# Side-chain choices for a nanobody against a ribonuclease P protein

Target, the ribonuclease P protein component of a Cloacimonadota bacterium: MEEKSLQEEERRGGRNLLSLRKVNKIRKNSDFKEIFRSGKRKTGKNLTIIFIEKKGFKFGITFKKGVKSAVKRNRTKRRLTEIIRMRKELMKKDIHIVTHLSKTAIDLSFDELSGEFNHLLKDANIIE

Starting nanobody (VHH): EVQLVESGGGLVQAGGSLRLSCVASGIDIEDHIMAWYRQPPGNERDWVATIFDDLKFYADSVKGRFTVSRDNAKNTLYLQMNSLEPEDTATYYCWDQNHRIWGQGTLVTVSS

In silico complex, binder last:
Amino acid sequence: MEEKSLQEEERRGGRNLLSLRKVNKIRKNSDFKEIFRSGKRKTGKNLTIIFIEKKGFKFGITFKKGVKSAVKRNRTKRRLTEIIRMRKELMKKDIHIVTHLSKTAIDLSFDELSGEFNHLLKDANIIE
Amino acid sequence: EVQLVESGGGLVQAGGSLRLSCVASGIDIEDHIMAWYRQPPGNERDWVATIFDDLKFYADSVKGRFTVSRDNAKNTLYLQMNSLEPEDTATYYCWDQNHRIWGQGTLVTVSS
Repeated sequence: MEEKSLQEEERRGGRNLLSLRKVNKIRKNSDFKEIFRSGKRKTGKNLTIIFIEKKGFKFGITFKKGVKSAVKRNRTKRRLTEIIRMRKELMKKDIHIVTHLSKTAIDLSFDELSGEFNHLLKDANIIE
Repeated sequence: EVQLVESGGGLVQAGGSLRLSCVASGIDIEDHIMAWYRQPPGNERDWVATIFDDLKFYADSVKGRFTVSRDNAKNTLYLQMNSLEPEDTATYYCWDQNHRIWGQGTLVTVSS
């Protein structure tokens, strides 16, 4: 079985989001506002993370203007949510983080997306 | 040397409009989180607006009246202020969140 086939099954929800609850998602514009107003950022080739140290774990996913395909946005959001779920226990407990995705991010493989995300987390001292 | 220089402040009557500019030098602000703050006379600086890429956020007191924008080719941050009220009287500061630097400020006075 090819590595990409395993990634596709994980993407399609072969792995449940049991460790991420809807209370961990940033839903309101006011919550995004606080992170962007006060947050630190680390920028990679295809992703930028913006984050603050604040009680609890919250995550959000945003797209650069011009990413128009709802199918691709939703697929990438699902993939990144799964990557976050896989890393949550290694991340700082009290952090609110937004990942901002470029147009090119929606064409990344799962491994490329995961690798860049992990690199940014390490660079930001959010893991390890 | 990195600098932010604000301009466009002045005296305006209530209901009027002003457009503030913040020209950055020594850095490229395209991918930065940039903000406007204001300091009313005798008070602390208050957050006004933040822009990152095309994402824009506003303090409740200015939402609907103020618009933050950026011209990357001119390396310039803007604040369009409409329907000005005397309570908007303040020195307005440009903030680069990435470099943690302030401009010198530009005074806006709104008369009744």

The target's site combines a helical stretch (Asn29, Phe32, Lys33, Phe36, Arg37, Ser38), strand residues (Arg41, Thr48, Ile50, Thr62, Phe63, His100) and loop residues (Gly39, Lys64, Lys65). Numbering runs sequentially along each chain and follows no antibody scheme. All structures and outcomes here are computed predictions for the interface, not measurements.

Each candidate makes substitutions in the nanobody and is compared with the template, the best design up to that point.

## Candidate 1

Q: Asp54, in the binder's CDR2, packs against the target's Lys65. What happens with glycine in its place?

A: Predicted affinity is about the same, and the template stays. Gly54 only grazes the lysine, which suggests that the aspartate side chain contributes little.

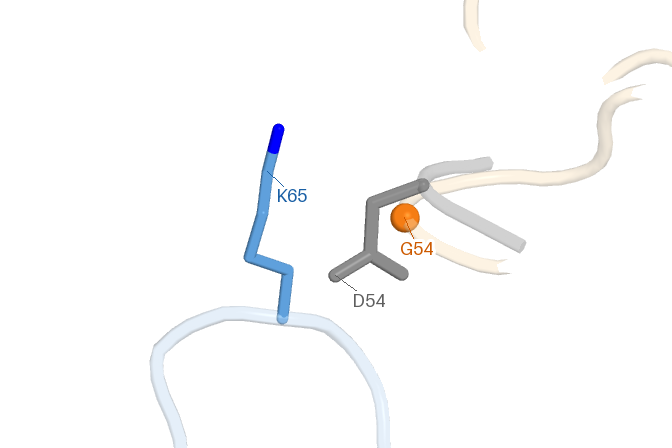
Glycine in place of Asp54 near target Lys65, with the old side chain gray, the new residue orange and the target blue. In every panel, a dashed line is a polar contact in that particular model; the text counts only contacts that most of the models share.

## Candidate 2

Q: The binder's Phe57, also in CDR2, lies against the target's Asn29, Phe32, Lys33 and Phe36. How does isoleucine fare in its place?

A: The candidate is expected to be a much weaker binder and is dropped. No reliable pose emerges. Isoleucine is hydrophobic, but its branched shape probably cannot cover the helix as a flat ring does.

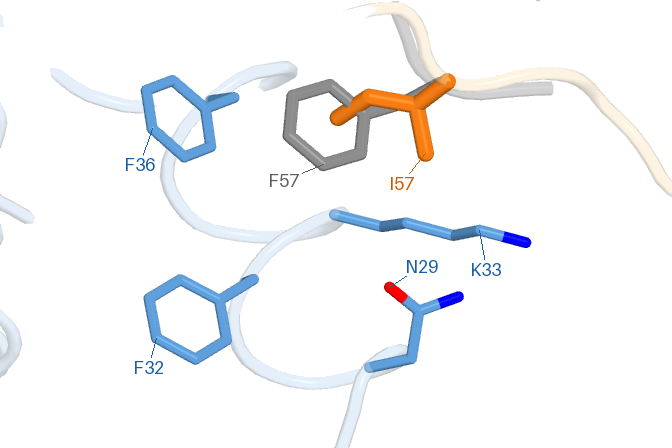
Isoleucine in place of Phe57, with target Asn29, Phe32, Lys33 and Phe36.

## Candidate 3

Q: What about lysine in place of Phe57, whose ring meets the target's Phe32, Lys33 and Phe36?

A: Computed binding goes down sharply, so Phe57 stays. The nanobody cannot be placed with confidence. Losing the ring may be enough, and a positive charge near the target's Lys33 could add to the cost.

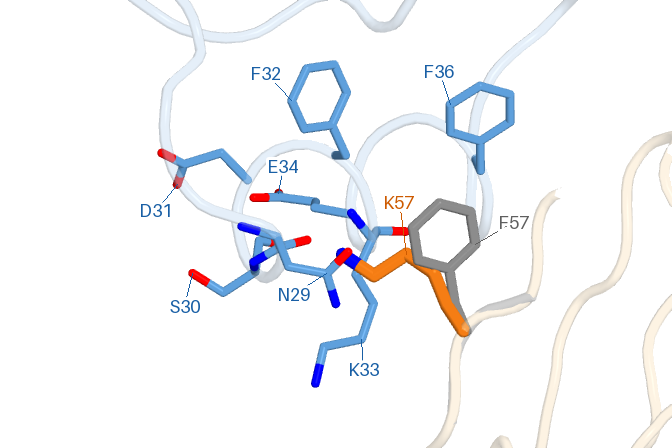
Lysine in place of Phe57, overlaid on the template's pose, with target Phe32, Lys33, Phe36 and their neighbors.

## Candidate 4

Q: Phe57 touches the target's polar Asn29 as well as its phenylalanines. What does threonine do in its place?

A: Predicted affinity is far lower, and threonine is discarded. The binding geometry is uncertain, but such a short side chain would plausibly leave much of the patch uncovered.

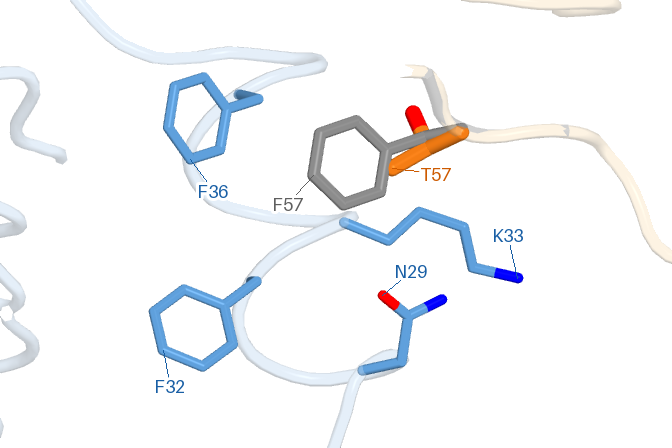
Threonine in place of Phe57, overlaid on the template's pose, with target Asn29, Phe32, Lys33 and Phe36.

## Candidate 5

Q: The binder's Ile33, in CDR1, packs against the target's Ile50, while Phe57 covers the helix. What follows from leucine in place of Ile33 and tyrosine in place of Phe57?

A: The pair is expected to make a much weaker binder, and neither is kept. There is no dependable model of the complex. Both substitutions are chemically modest, and this candidate cannot separate their effects.

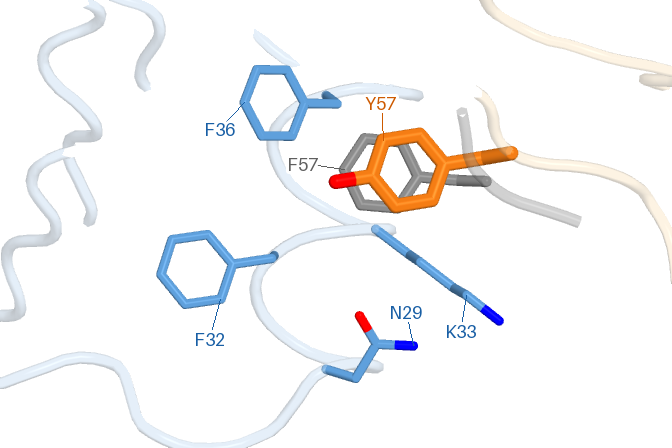
Tyrosine in place of Phe57, with target Asn29, Phe32, Lys33 and Phe36.

## Candidate 6

Q: Asn98, in the binder's CDR3, packs against the target's Arg41 and hydrogen-bonds to it. What does glutamine do in its place?

A: Computed binding goes up, and this becomes the template. Gln98 retains the packing but lacks the hydrogen bond in this model. Its extra length may fit the arginine better, though the contacts do not explain the gain.

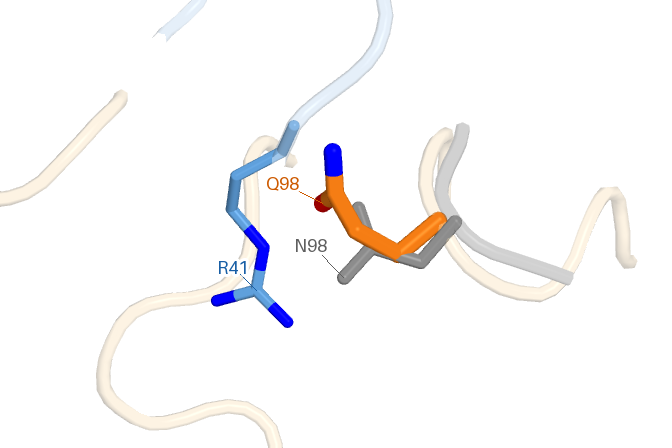
Glutamine in place of Asn98, with target Arg41.

## Candidate 7

Q: The binder's Phe52, in CDR2, rests on the target's Phe36, Ile50 and His100. How does valine fare in its place?

A: Predicted affinity is much lower, so the template stands. No convincing pose is found. Valine probably lacks the reach to span the target's helix and strands.

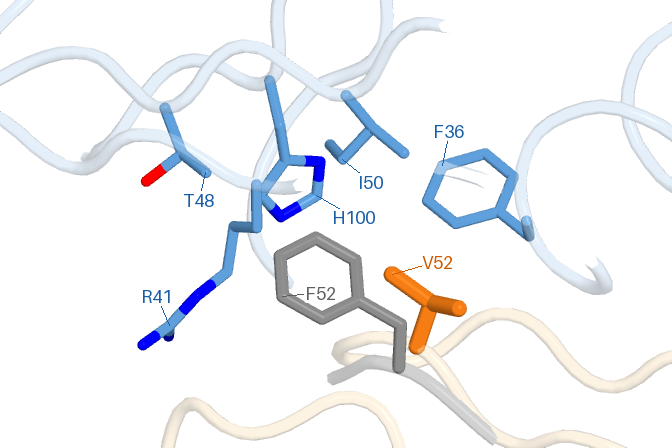
Valine in place of Phe52, overlaid on the template's pose, with target Phe36, Ile50, His100 and their neighbors.

## Candidate 8

Q: His32, in the binder's CDR1, only brushes the target's Arg41. What happens with glutamate in its place?

A: This is expected to be a stronger binder, and it takes over as template. Glu32 forms a salt bridge with Arg41, and the binder's Gln97 gains packing against the target's Ser38. Turning a marginal contact into a charge pair is the likely benefit.

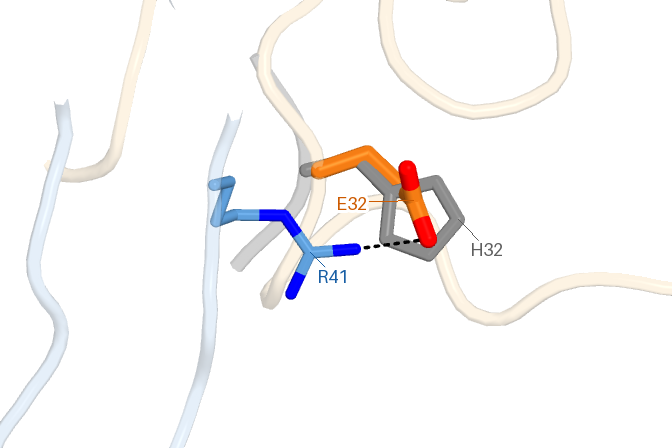
Glutamate in place of His32, with target Arg41.

## Candidate 9

Q: The binder's Thr50 lightly contacts the target's Phe36 and Arg37, and Leu55 packs against the target's Phe36 and Thr62. What comes of tyrosine in place of Thr50 and asparagine in place of Leu55?

A: Computed binding goes down steeply, and both are dropped. The pose is unresolved. Tyrosine could crowd the helix, or asparagine could give up useful hydrophobic packing, but neither is tested alone.

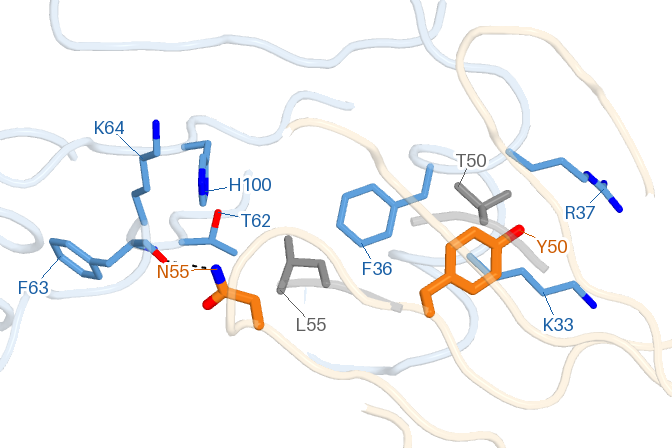
Tyrosine in place of Thr50 and asparagine in place of Leu55, with target Phe36, Arg37, Thr62 and their neighbors.

## Candidate 10

Q: In the current template, Phe52 touches the target's Phe36, Thr48 and His100. What does tyrosine do in its place?

A: Predicted affinity hardly moves, and the template stays. Tyr52 loses the Thr48 contact but still lies against Phe36 and His100, suggesting that the ring matters and the hydroxyl is tolerated.

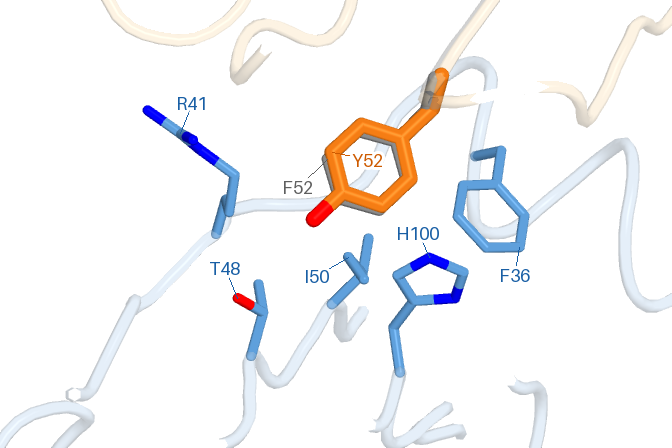
Tyrosine in place of Phe52, with target Phe36, Thr48, His100 and their neighbors.

## Candidate 11

Q: What happens with alanine in place of Asp54, the residue against the target's Lys65?

A: Computed binding is essentially level, so Asp54 remains. Ala54 still packs against Lys65. Elsewhere, the binder's Asp31 gains a salt bridge to the target's Lys64, and Phe52 loses touch with the target's Thr48. As with glycine, the charge at position 54 appears dispensable.

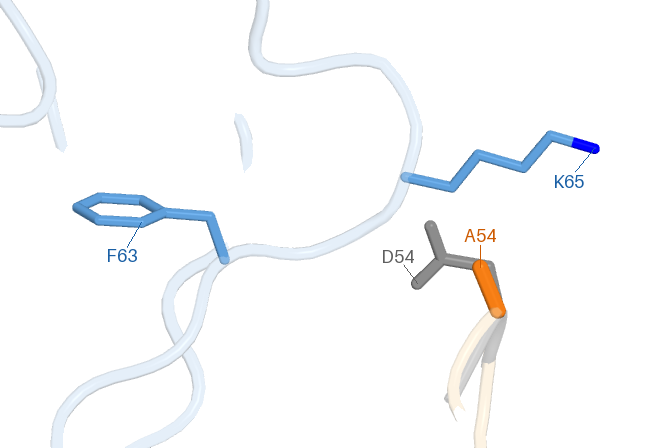
Alanine in place of Asp54, with target Phe63 and Lys65.

## Candidate 12

Q: Phe52 contacts the target's Phe36, Thr48 and His100, whereas His99, in the binder's CDR3, has no steady partner. What follows from tyrosine in place of Phe52 and arginine in place of His99?

A: Predicted affinity is higher, and both pass into the template. Tyr52 packs against Phe36 and His100. The binder's Asp31 gains a salt bridge to the target's Lys64, while its Tyr58 loses a backbone hydrogen bond to the target's Lys33. Tyrosine alone was neutral, which points toward Arg99. Yet Arg99 sits near the like-charged target Arg41, so its contacts do not explain the gain.

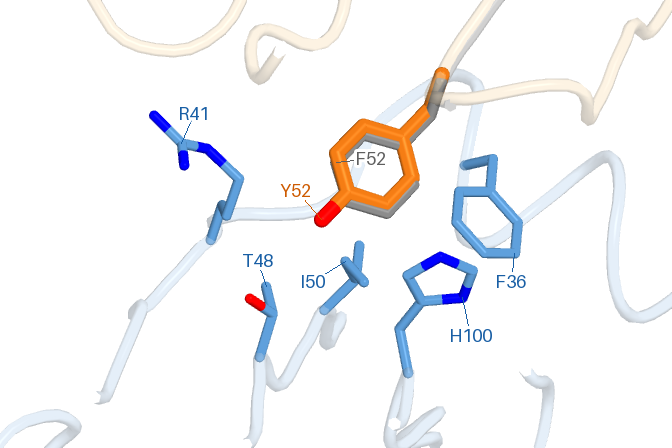
Tyrosine in place of Phe52, with target Phe36, Arg41, Thr48, Ile50 and His100.

## Candidate 13

Q: Tyr52 now lies against the target's Phe36 and His100. What happens with phenylalanine back in its place?

A: The candidate is expected to bind about equally well, and Tyr52 stays. Phe52 also reaches the target's Thr48 and Ile50, to no evident benefit. Since Arg99 is still present, it is the likely source of the previous gain.

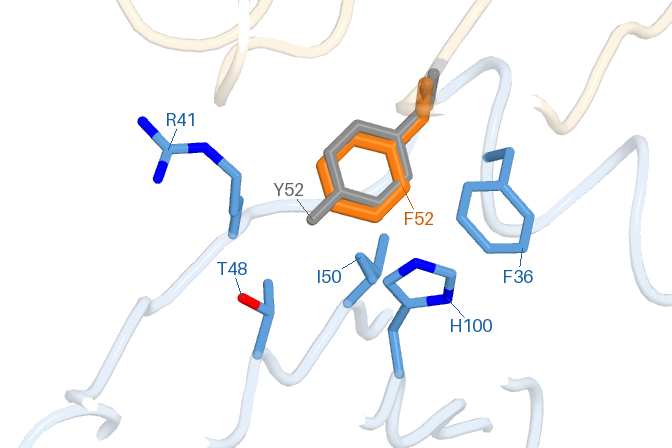
Phenylalanine in place of Tyr52, with target Phe36, Thr48, Ile50, His100 and Arg41.

## Candidate 14

Q: Phe57 still covers the target's Asn29, Phe32, Lys33 and Phe36. How does tyrosine in its place fare as a single substitution?

A: Computed binding goes down a long way, and Phe57 is retained. Tyr57 keeps the other contacts but loses Asn29, while the binder's Tyr58 regains its backbone hydrogen bond to Lys33. These small shifts hardly account for the drop. Perhaps the patch cannot accommodate a hydroxyl, which could also explain candidate 5.

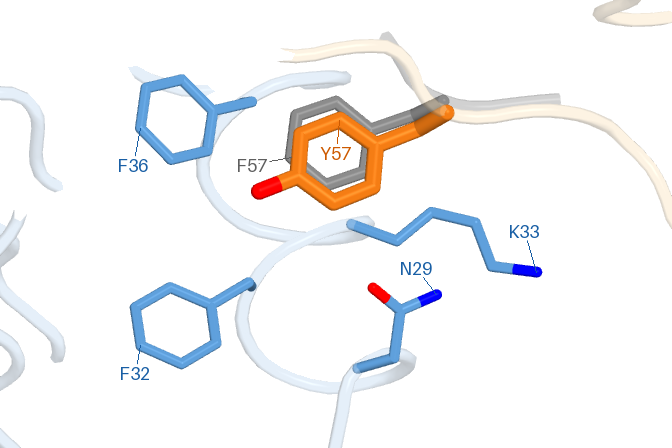
Tyrosine in place of Phe57, with target Asn29, Phe32, Lys33 and Phe36.

## Candidate 15

Q: The binder's Ile33 packs against the target's Arg41 and Ile50, and Asp54 against the target's Lys65. What comes of threonine in place of Ile33 and asparagine in place of Asp54?

A: A much weaker binder is expected, so the template holds. Thr33 only skims the target's Phe36 and Arg41, while Asn54 still meets Lys65. The binder's Tyr52 now touches Arg41, and Arg99 no longer sits near it. Asp31 loses its bridge to the target's Lys64, and Gln97 its hydrogen bond to the Phe36 backbone. Given the tolerance at position 54, lost packing at 33 is the likelier cause, though it is not isolated.

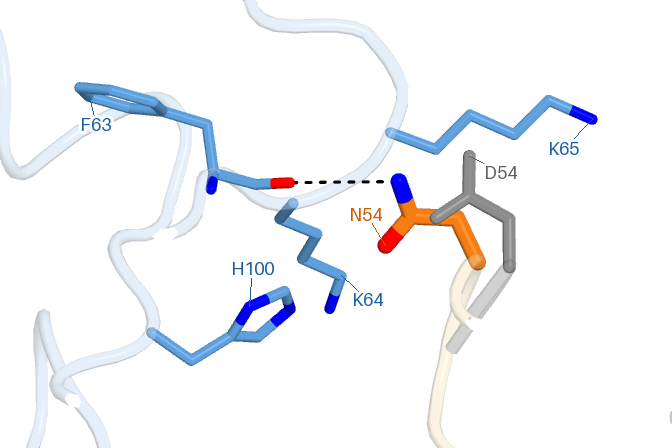
Asparagine in place of Asp54, with target Phe63, Lys64, Lys65 and His100.

## Candidate 16

Q: What does arginine do in place of Tyr52, the ring against the target's Phe36 and His100?

A: Predicted affinity is far lower, and Tyr52 remains. No trustworthy pose results. Arginine has the length that valine lacked, so this position seems to need an aromatic ring as well as reach.

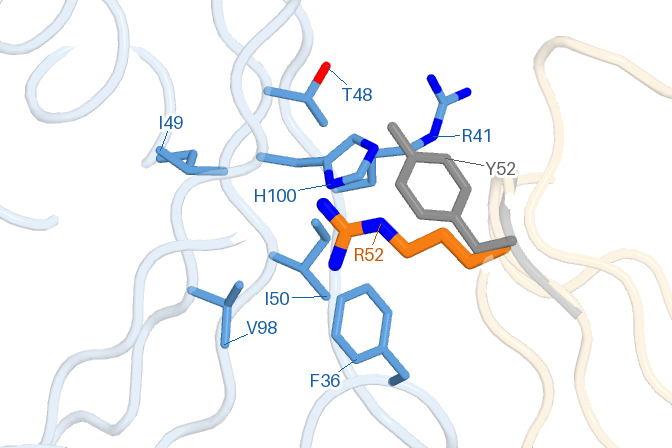
Arginine in place of Tyr52, overlaid on the template's pose, with target Phe36, Arg41, His100 and their neighbors.

## Candidate 17

Q: The binder's Asp31 has a salt bridge to the target's Lys64 and a backbone hydrogen bond to its Arg41, while Gln98 now hydrogen-bonds to the Arg41 backbone. What follows from serine in place of Asp31 and arginine in place of Gln98?

A: Computed binding goes down heavily, and neither is adopted. Ser31 keeps the backbone bond but loses the salt bridge. Arg98 gives up its hydrogen bond and sits near Arg41, which Arg99 no longer does. Both substitutions make the binder more positive against a basic surface, and either could be responsible.

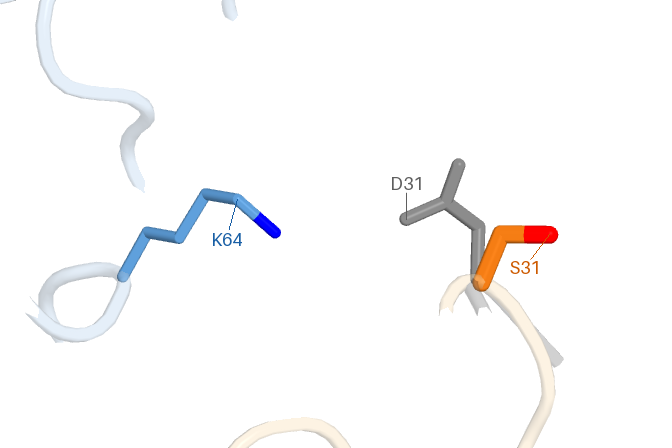
Serine in place of Asp31, with target Lys64.

## Candidate 18

Q: The ring of Phe57 touches the target's Lys33 along with Asn29, Phe32 and Phe36. How does glutamate fare in its place?

A: It is expected to be a far weaker binder and is set aside. The complex is too uncertain to read. Any attraction to the lysine apparently cannot make up for lost aromatic packing.

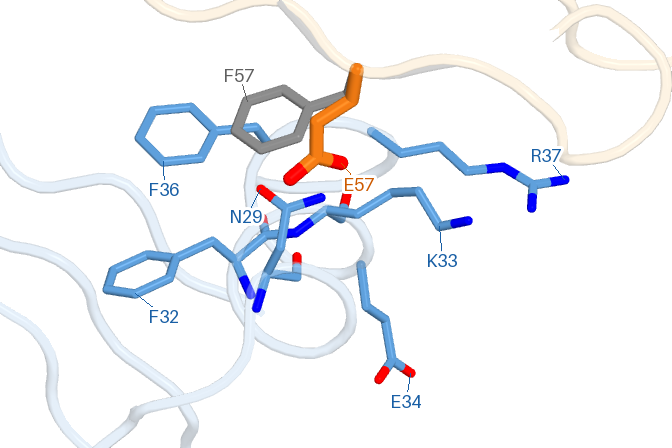
Glutamate in place of Phe57, overlaid on the template's pose, with target Phe32, Lys33, Phe36 and their neighbors.

## Candidate 19

Q: Methionine is long, flexible and nonpolar. What does it do in place of Phe57, against the target's Asn29, Phe32, Lys33 and Phe36?

A: Predicted affinity is much lower, leaving the template unchanged. The nanobody has no well-defined placement. Hydrophobic bulk seems insufficient without the shape of a phenyl ring.

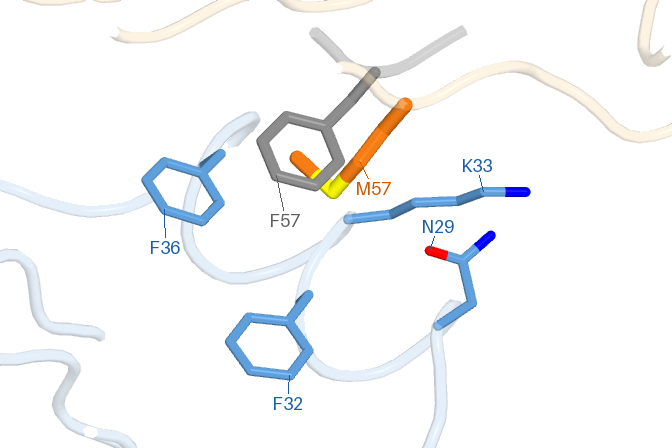
Methionine in place of Phe57, with target Asn29, Phe32, Lys33 and Phe36.

## The resulting design

The best design is candidate 12: EVQLVESGGGLVQAGGSLRLSCVASGIDIEDEIMAWYRQPPGNERDWVATIYDDLKFYADSVKGRFTVSRDNAKNTLYLQMNSLEPEDTATYYCWDQQRRIWGQGTLVTVSS

It carries glutamate in place of His32, tyrosine in place of Phe52, glutamine in place of Asn98 and arginine in place of His99. Its interface is confidently modelled, and it is expected to be a much stronger binder than the starting nanobody.

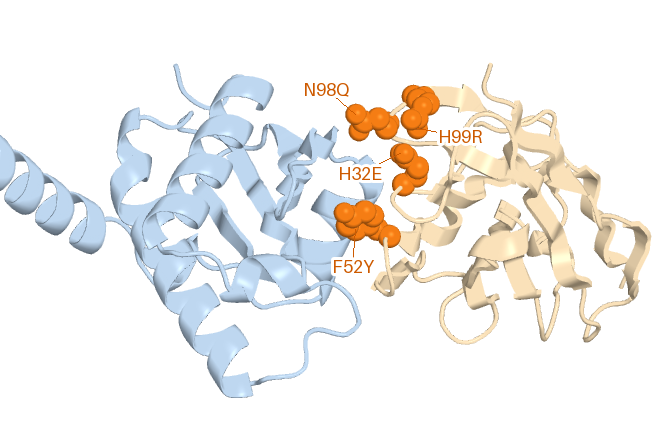
The final complex, with the target pale blue, the binder pale orange and side chains that differ from the start as orange spheres.

## What this target wants

The predictions favor two binder rings around the target's Phe36. Position 57 needs phenylalanine, as every alternative tried, even tyrosine, sharply lowers predicted affinity. Position 52 accepts phenylalanine or tyrosine, but not valine or arginine.

Around the target's Arg41, the predictions favor glutamate at binder position 32, glutamine at 98 and, for unclear reasons, arginine at 99. Position 54 is permissive, accepting glycine or alanine with little computed change.

The binder's Asp31, Ile33, Thr50 and Leu55 are prudent to keep, although they change only in paired substitutions. Other contacts remain untested: binder Trp47 and Asp60 with the target's helix, Asp53 with its Lys64, Lys65 and His100, and Gln97 with the backbone of its Phe36 and Gly39.

Above all, the predictions argue against trading either ring for a small, flexible or charged side chain, and against pairing serine at 31 with arginine at 98 on this basic surface.